Q: The target is a cyclophilin-like domain-containing protein from Pasteurellaceae.

Target sequence: MNVKITLDSGVYSATLANNPTSQSFWQQLPVTSTLDNYGSNEKVVYLKEKLSTQNAPVAYTGKTGDIAYYAPWGNIAMFLDKGPYAPGLIYMGKFNGDLTALSQSTQIKFERAE

Starting antibody Fv: VH: QVQLQESGPGLVKPSETLSLTCTVSGFSVSGRRWHWVRQAPGKGLEWLGVILKPGLIHYNTPFTSRLTISVDTSKNQFSLKLSSVTAADTAVYYCARDDDYLIVHWGQGTLVTVSS VL: EIVLTQSPDFQSVTPKEKVTITCRASQSVELNLHWYQQKPDQSPKLLIKHASILESGIPSRFSGSGSGTDFTLTINSLEAEDAATYYCQQEWTSQETFGQGTKLEIK

Here is the predicted structure of the unmutated complex.
Amino acid sequence: MNVKITLDSGVYSATLANNPTSQSFWQQLPVTSTLDNYGSNEKVVYLKEKLSTQNAPVAYTGKTGDIAYYAPWGNIAMFLDKGPYAPGLIYMGKFNGDLTALSQSTQIKFERAE
Amino acid sequence: QVQLQESGPGLVKPSETLSLTCTVSGFSVSGRRWHWVRQAPGKGLEWLGVILKPGLIHYNTPFTSRLTISVDTSKNQFSLKLSSVTAADTAVYYCARDDDYLIVHWGQGTLVTVSS
Amino acid sequence: EIVLTQSPDFQSVTPKEKVTITCRASQSVELNLHWYQQKPDQSPKLLIKHASILESGIPSRFSGSGSGTDFTLTINSLEAEDAATYYCQQEWTSQETFGQGTKLEIK
Repeated sequence: MNVKITLDSGVYSATLANNPTSQSFWQQLPVTSTLDNYGSNEKVVYLKEKLSTQNAPVAYTGKTGDIAYYAPWGNIAMFLDKGPYAPGLIYMGKFNGDLTALSQSTQIKFERAE
Repeated sequence: QVQLQESGPGLVKPSETLSLTCTVSGFSVSGRRWHWVRQAPGKGLEWLGVILKPGLIHYNTPFTSRLTISVDTSKNQFSLKLSSVTAADTAVYYCARDDDYLIVHWGQGTLVTVSS
Repeated sequence: EIVLTQSPDFQSVTPKEKVTITCRASQSVELNLHWYQQKPDQSPKLLIKHASILESGIPSRFSGSGSGTDFTLTINSLEAEDAATYYCQQEWTSQETFGQGTKLEIK
């Protein structure tokens, strides 16, 4: 599933995995939000509605460029660098754009791509 | 390096508002999640809430009508206000920062006594 | 709300003994259960994260186990400095909770 991502600096893309968590996010698109920092290695988006955790693995360690969902707090996490081992973190896909642009952005919009 | 220091009145009268500030040094309050936890004398830890960003706070449910948590980025502080206090609100109050979704860095705590 | 119930509330212990403390959650928290140590007049200190992962700088005599609803903190060969109150904590939900605590005293 391809997603269009609009940041402060421009338009980029992401590729979502084919799993229940990513599919539930796809159904909520478009999503417009602030893009907030968490530590030095994550950008986060707080969702208004929780995503599905059906069949999700127990834990995940975020990798550079990953898009993931942290189920306990209901946020998307977009990784600028390697993250910690985190039970409740669910892989969703990859950001295909410029990580510097992601790091500097304060707003984000996710839309279904063709 | 990261230093958290609670401050505020040590004595508060019943029915008044308890007001505390956590001053953060060596790190910006922006880009982290900040907790308040309290401990009545001789009792266990009680989680009060977390501020995720300005305007997005999760409160411990029993406190939702009396508790306000806020952040002031210009002063690098976050704050707690607890209205209509009683003797049951006498406790040591801790501010804390989470790292990697875990409460890791704690302030030293400040005792607030609610008494006539 | 997820209630965490610890057992025992209090234990008098002898140095070098093995000590076991349990935490039971009212519903599954998967692996998002953490253990804290609090010595008198001190702030809490993270010991074990995610049920079984030792925090950096914590002695290897501490270990944790469990998943879902039943969790155990073990101190193999207790030392006098381990006299403290121990708390489990969950962050599986945004309504975070602590257990009521287990106080260990040296006999």

A: Every structure and binding outcome here is a computational prediction, and none comes from an assay.

Q: With residues numbered sequentially along each chain, the first design has heavy-chain Arg33→Lys in CDR-H1. What happens?

A: The change is predicted to destabilize the complex, so the starting design remains the parent. Arginine lies against target Tyr38, Tyr46 and Trp73 and hydrogen-bonds to target Tyr46 and Asn75. Lysine keeps the aromatic contacts but loses the hydrogen bonds. Both are positive, so what probably matters is arginine's branched tip, which offers donors over a wider span.

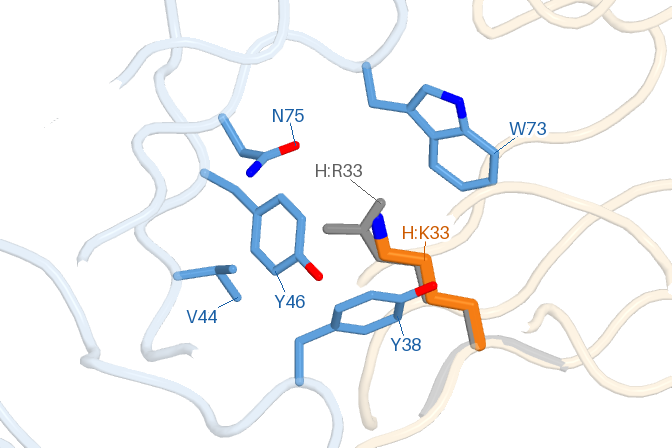
Heavy-chain Arg33→Lys, with the old side chain gray, the new one orange, and target residues including Tyr38, Tyr46, Trp73 and Asn75 blue. Only one of the repeated predictions is pictured each time, with dashes for its possible hydrogen bonds; the text goes by what most predictions agree on, which may be fewer bonds.

Q: What about heavy-chain Lys53→Tyr in CDR-H2?

A: It is predicted to destabilize the complex severely. Lysine forms a salt bridge with target Asp36, hydrogen-bonds to target Thr34 and rests against target Asp36 and Tyr46. With tyrosine, the antibody has no reliable placement on the target. A neutral ring cannot make the salt bridge, which is a likely cause.

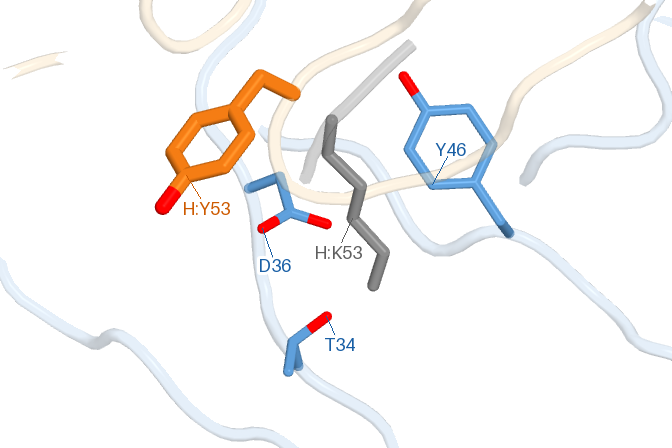
Heavy-chain Lys53→Tyr, laid onto the parent's pose beside target Thr34, Asp36 and Tyr46.

Q: How does heavy-chain Tyr101→Leu in CDR-H3 fare?

A: A large destabilization is predicted. The parent's tyrosine sits against target Tyr38 and Tyr70, with hydrogen bonds from its hydroxyl to target Glu42 and from its backbone to target Tyr38. The leucine design gives no trustworthy arrangement to inspect, but leucine has neither the flat ring nor the hydroxyl that this site appears to use.

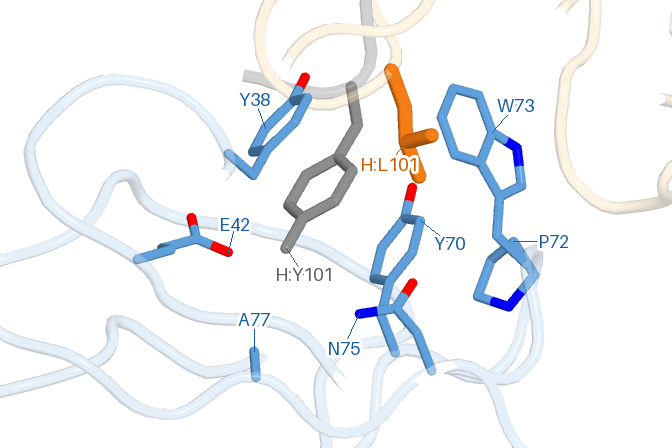
Heavy-chain Tyr101→Leu, overlaid on the parent's pose near target Tyr38, Glu42 and Tyr70.

Q: And heavy-chain His35→Ile in CDR-H1?

A: This is predicted to destabilize the complex greatly. Histidine has no consistent contact with the target, yet with isoleucine the binding orientation becomes uncertain. The contacts do not explain this. The position commonly lies where the heavy and light chains meet, so histidine may help support the binding loops.

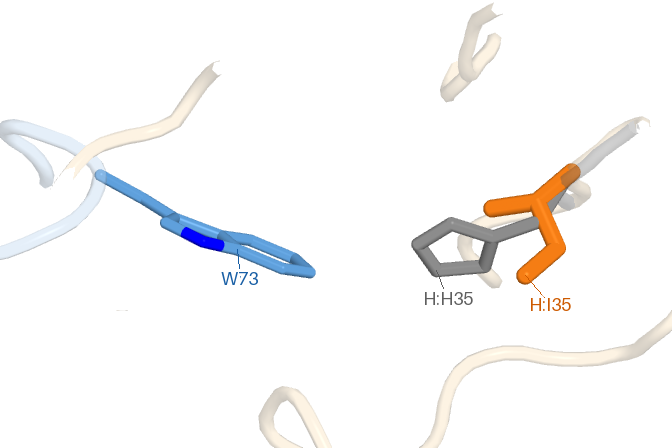
Heavy-chain His35→Ile, placed on the parent's pose with target Trp73.

Q: What does heavy-chain Asp100→Leu do in CDR-H3?

A: Predicted stability is essentially unchanged, and the parent keeps aspartate. Either residue touches target Pro84 and hydrogen-bonds through its own backbone to target Tyr38. A backbone bond needs no particular side chain, which may explain the tolerance. Light-chain Glu96 also comes into contact with target Trp73, without evident benefit.

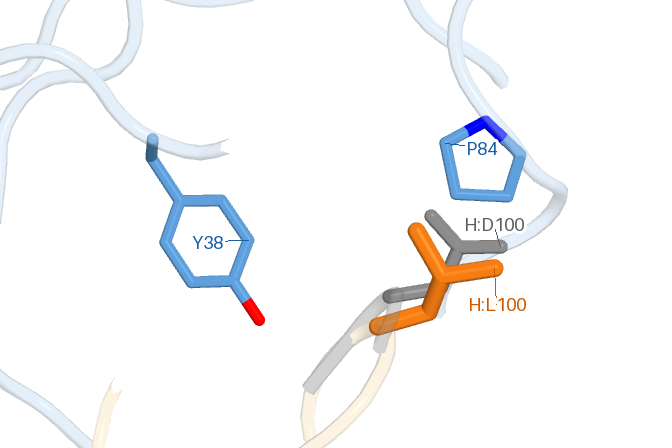
Heavy-chain Asp100→Leu beside target Tyr38 and Pro84.

Q: In the same loop, what comes of heavy-chain Asp98→Glu?

A: It is predicted to stabilize the complex, and this design becomes the parent. Aspartate hydrogen-bonds to target Tyr38 and lies against both that ring and target Trp73. Glutamate retains only the hydrogen bond, while heavy-chain His58 now meets target Trp73. The extra methylene may let the same acidic group reach its partner while neighboring residues settle more comfortably.

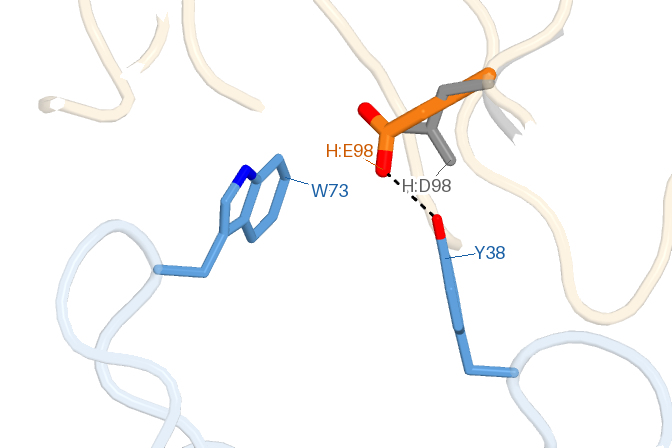
Heavy-chain Asp98→Glu with target Tyr38 and Trp73.

Q: What is the effect of heavy-chain Tyr101→Phe?

A: The complex is predicted to be strongly destabilized. In this parent, tyrosine contacts target Tyr38, Tyr70, Pro84 and Ala86 and still hydrogen-bonds to target Glu42. Phenylalanine lacks only the hydroxyl, yet the antibody can no longer be positioned with confidence. That points to the bond with the target's glutamate as an important anchor.

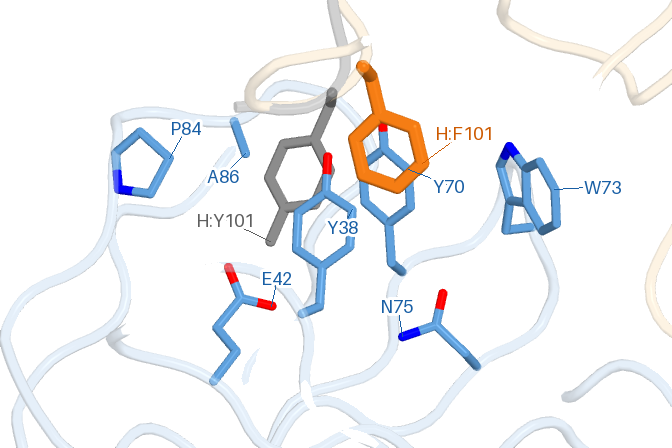
Heavy-chain Tyr101→Phe, laid onto the parent's pose among target Tyr38, Glu42, Tyr70, Pro84 and Ala86.

Q: How about heavy-chain Leu56→Phe in CDR-H2?

A: That change is predicted to destabilize the complex, so leucine stays. Both side chains rest against target Tyr46 and Trp73, so the contacts alone do not account for the difference. A larger, rigid ring may simply fit less well beside these aromatics.

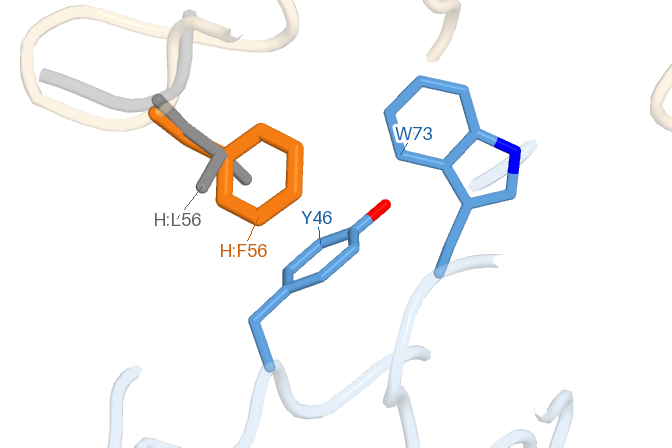
Heavy-chain Leu56→Phe next to target Tyr46 and Trp73.

Q: What happens with heavy-chain Lys53→Ser?

A: The prediction is a sharp destabilization. Lysine supplies the salt bridge to target Asp36 and the hydrogen bond to target Thr34, whereas the serine design has no dependable binding geometry. Since small serine and bulky tyrosine both do badly, the likely need is for a positive charge on a long, flexible arm.

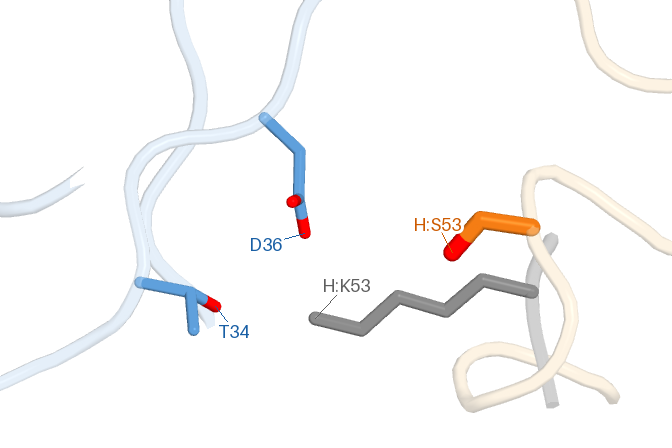
Heavy-chain Lys53→Ser with target Thr34 and Asp36.

Q: How does heavy-chain Tyr101→Leu behave now that the parent carries heavy-chain Glu98?

A: Again it is predicted to destabilize the complex severely. Tyrosine fills the space beside target Tyr38, Tyr70, Pro84 and Ala86 and reaches target Glu42, while leucine yields no credible docking. The nearby glutamate apparently does not relieve the dependence on tyrosine.

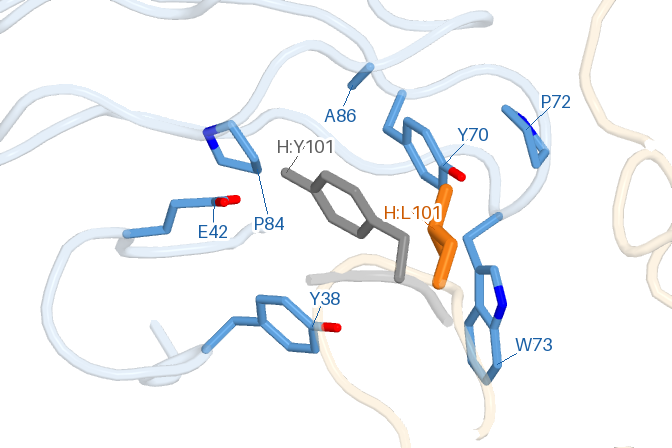
Heavy-chain Tyr101→Leu, overlaid on the parent's pose with target Tyr38, Glu42, Tyr70, Pro84 and Ala86.

Q: What does light-chain Glu91→Asn in CDR-L3 do?

A: It is predicted to stabilize the complex greatly, and it is carried forward. Glutamate hydrogen-bonds to target Tyr70, while asparagine only grazes target Tyr70 and Pro72. Elsewhere, light-chain His50 gains contact with target Tyr85, and light-chain Asn32 loses its hydrogen bond to the backbone of target Pro87.

These exchanges do not readily explain so large a gain. One possibility is that partly burying a negative charge costs more than its hydrogen bond repays, and a shorter, neutral amide avoids that cost.

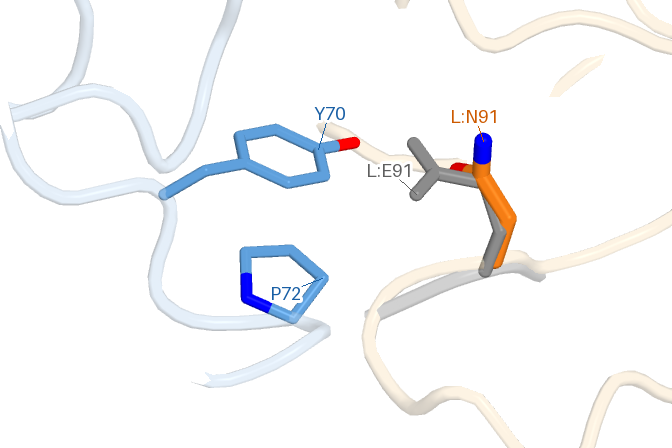
Light-chain Glu91→Asn near target Tyr70 and Pro72.

Q: And the neighboring change, light-chain Trp92→Lys?

A: Stabilization is predicted, making this design the parent. Tryptophan lies against target Pro72, which lysine scarcely reaches. However, light-chain Asn32 recovers its bond to the backbone of target Pro87, and heavy-chain Tyr101 now presses against target Glu42. Removing the bulky ring may allow a closer fit at those sites.

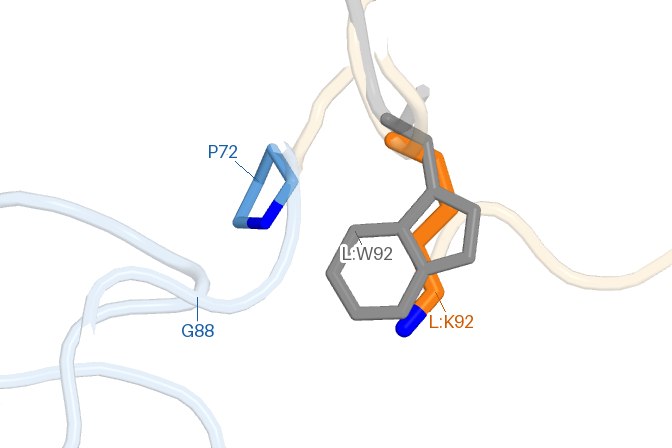
Light-chain Trp92→Lys beside target Pro72 and Gly88.

Q: What follows from heavy-chain Tyr101→Trp?

A: It is predicted to destabilize the complex substantially. Tryptophan keeps the backbone bond to target Tyr38 and still touches target Tyr38, Glu42 and Tyr70. It loses the hydrogen bond to target Glu42 and the contacts with target Pro84 and Ala86, and light-chain Asn32 loses its bond to target Pro87. The larger ring has a donor of its own, but seemingly in the wrong place.

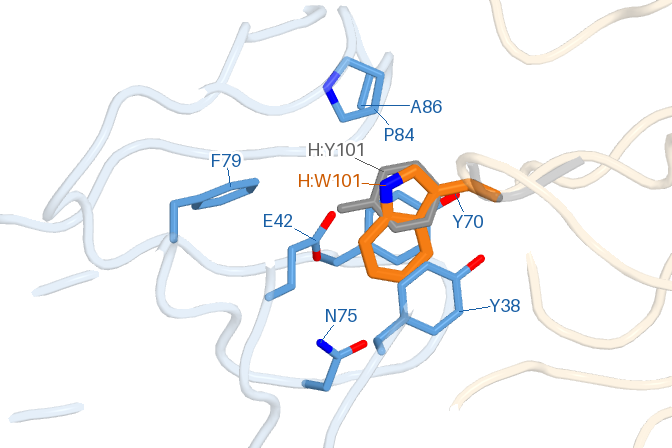
Heavy-chain Tyr101→Trp among target Tyr38, Glu42, Tyr70, Pro84 and Ala86.

Q: How does heavy-chain Tyr101→Phe fare in the current parent?

A: Here too, the predicted destabilization is large. Phenylalanine preserves the backbone bond to target Tyr38 and the ring contacts with target Tyr38, Tyr70, Pro84 and Ala86. It neither touches nor hydrogen-bonds to target Glu42, and the bond from light-chain Asn32 to target Pro87 disappears. With so much packing intact, the comparison suggests that the hydroxyl itself is central.

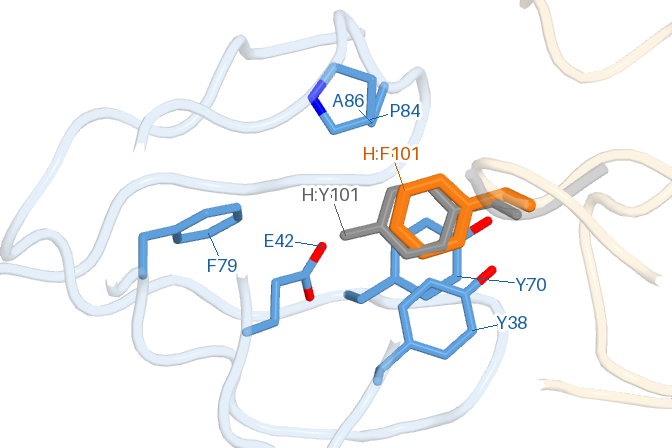
Heavy-chain Tyr101→Phe with target Tyr38, Glu42, Tyr70, Phe79, Pro84 and Ala86.

Q: What about light-chain Glu55→Met in CDR-L2?

A: The complex is predicted to be about as stable as before, so the parent is retained. Neither side chain makes a lasting contact with the target. Removing a negative charge away from the interface seems to offer nothing by itself.

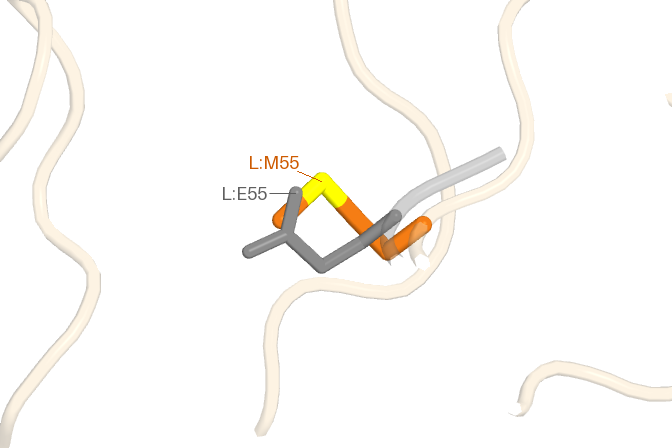
Light-chain Glu55→Met, with no target residue close enough to be drawn.

Q: What is the result of heavy-chain Tyr101→Thr?

A: This change is predicted to destabilize the complex heavily. The antibody adopts a different pose, in which threonine meets target Thr61, Lys63 and Lys82 in place of tyrosine's partners around target Tyr38, Glu42 and Tyr70. Threonine has a hydroxyl, but is probably too short to deliver it or fill the ring's space.

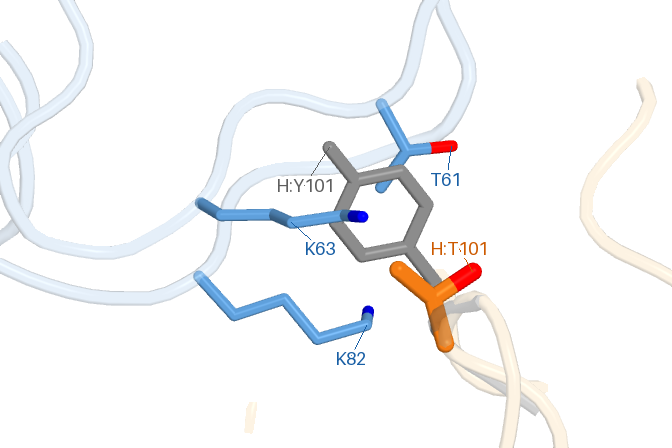
Heavy-chain Tyr101→Thr, with the parent laid onto the new pose near target Thr61, Lys63 and Lys82.

Q: How does light-chain Glu96→Leu in CDR-L3 turn out?

A: It is predicted to stabilize the complex and is kept. Glutamate has no persistent target contact in the parent, whereas leucine settles against target Trp73, whose broad ring plausibly prefers a nonpolar neighbor. Heavy-chain Glu98 also gains a hydrogen bond to that tryptophan, light-chain Asn91 gains one to target Tyr70, and heavy-chain Lys53 touches target Tyr46. The benefit may therefore extend beyond leucine's own contact.

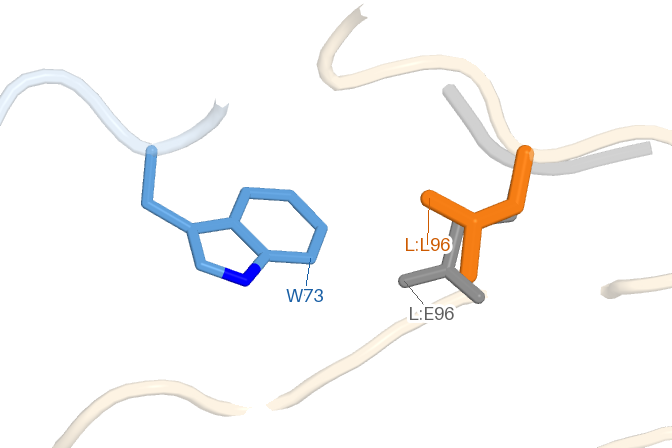
Light-chain Glu96→Leu beside target Trp73.

Q: Which design is best overall?

A: The one combining heavy-chain Asp98→Glu with light-chain Glu91→Asn, Trp92→Lys and Glu96→Leu. Together these changes are predicted to stabilize the complex greatly relative to the start, and the interface is modelled with confidence.

Its sequence is: VH: QVQLQESGPGLVKPSETLSLTCTVSGFSVSGRRWHWVRQAPGKGLEWLGVILKPGLIHYNTPFTSRLTISVDTSKNQFSLKLSSVTAADTAVYYCAREDDYLIVHWGQGTLVTVSS VL: EIVLTQSPDFQSVTPKEKVTITCRASQSVELNLHWYQQKPDQSPKLLIKHASILESGIPSRFSGSGSGTDFTLTINSLEAEDAATYYCQQNKTSQLTFGQGTKLEIK

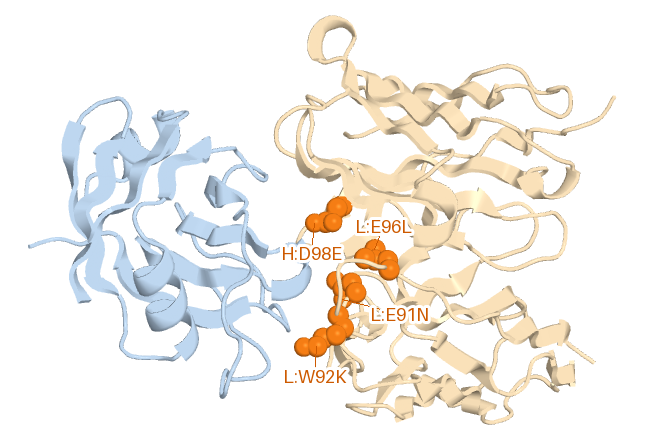
The whole final complex, with the target pale blue, the antibody pale orange and the side chains that differ from the start as orange spheres.

Q: What does this target want from a binder?

A: The predictions favor tyrosine at heavy-chain position 101, with its ring against target Tyr38 and Tyr70 and its hydroxyl reaching target Glu42. They also favor heavy-chain Lys53 for pairing with target Asp36, heavy-chain Arg33 for hydrogen bonds to target Tyr46 and Asn75, and the longer acid, glutamate, at heavy-chain position 98.

Near target Trp73, leucine is preferred to phenylalanine at heavy-chain position 56 and to glutamate at light-chain position 96. Facing target Tyr70 and Pro72, the preference is for neutral asparagine at light-chain position 91 and lysine over tryptophan at light-chain position 92. Heavy-chain position 100 tolerates leucine, and light-chain position 55 tolerates methionine.

The predictions argue against glutamate at light-chain positions 91 and 96, and against replacing heavy-chain Tyr101 or Arg33 even with close chemical relatives. They also favor keeping heavy-chain His35, which appears to matter despite having no steady contact with the target.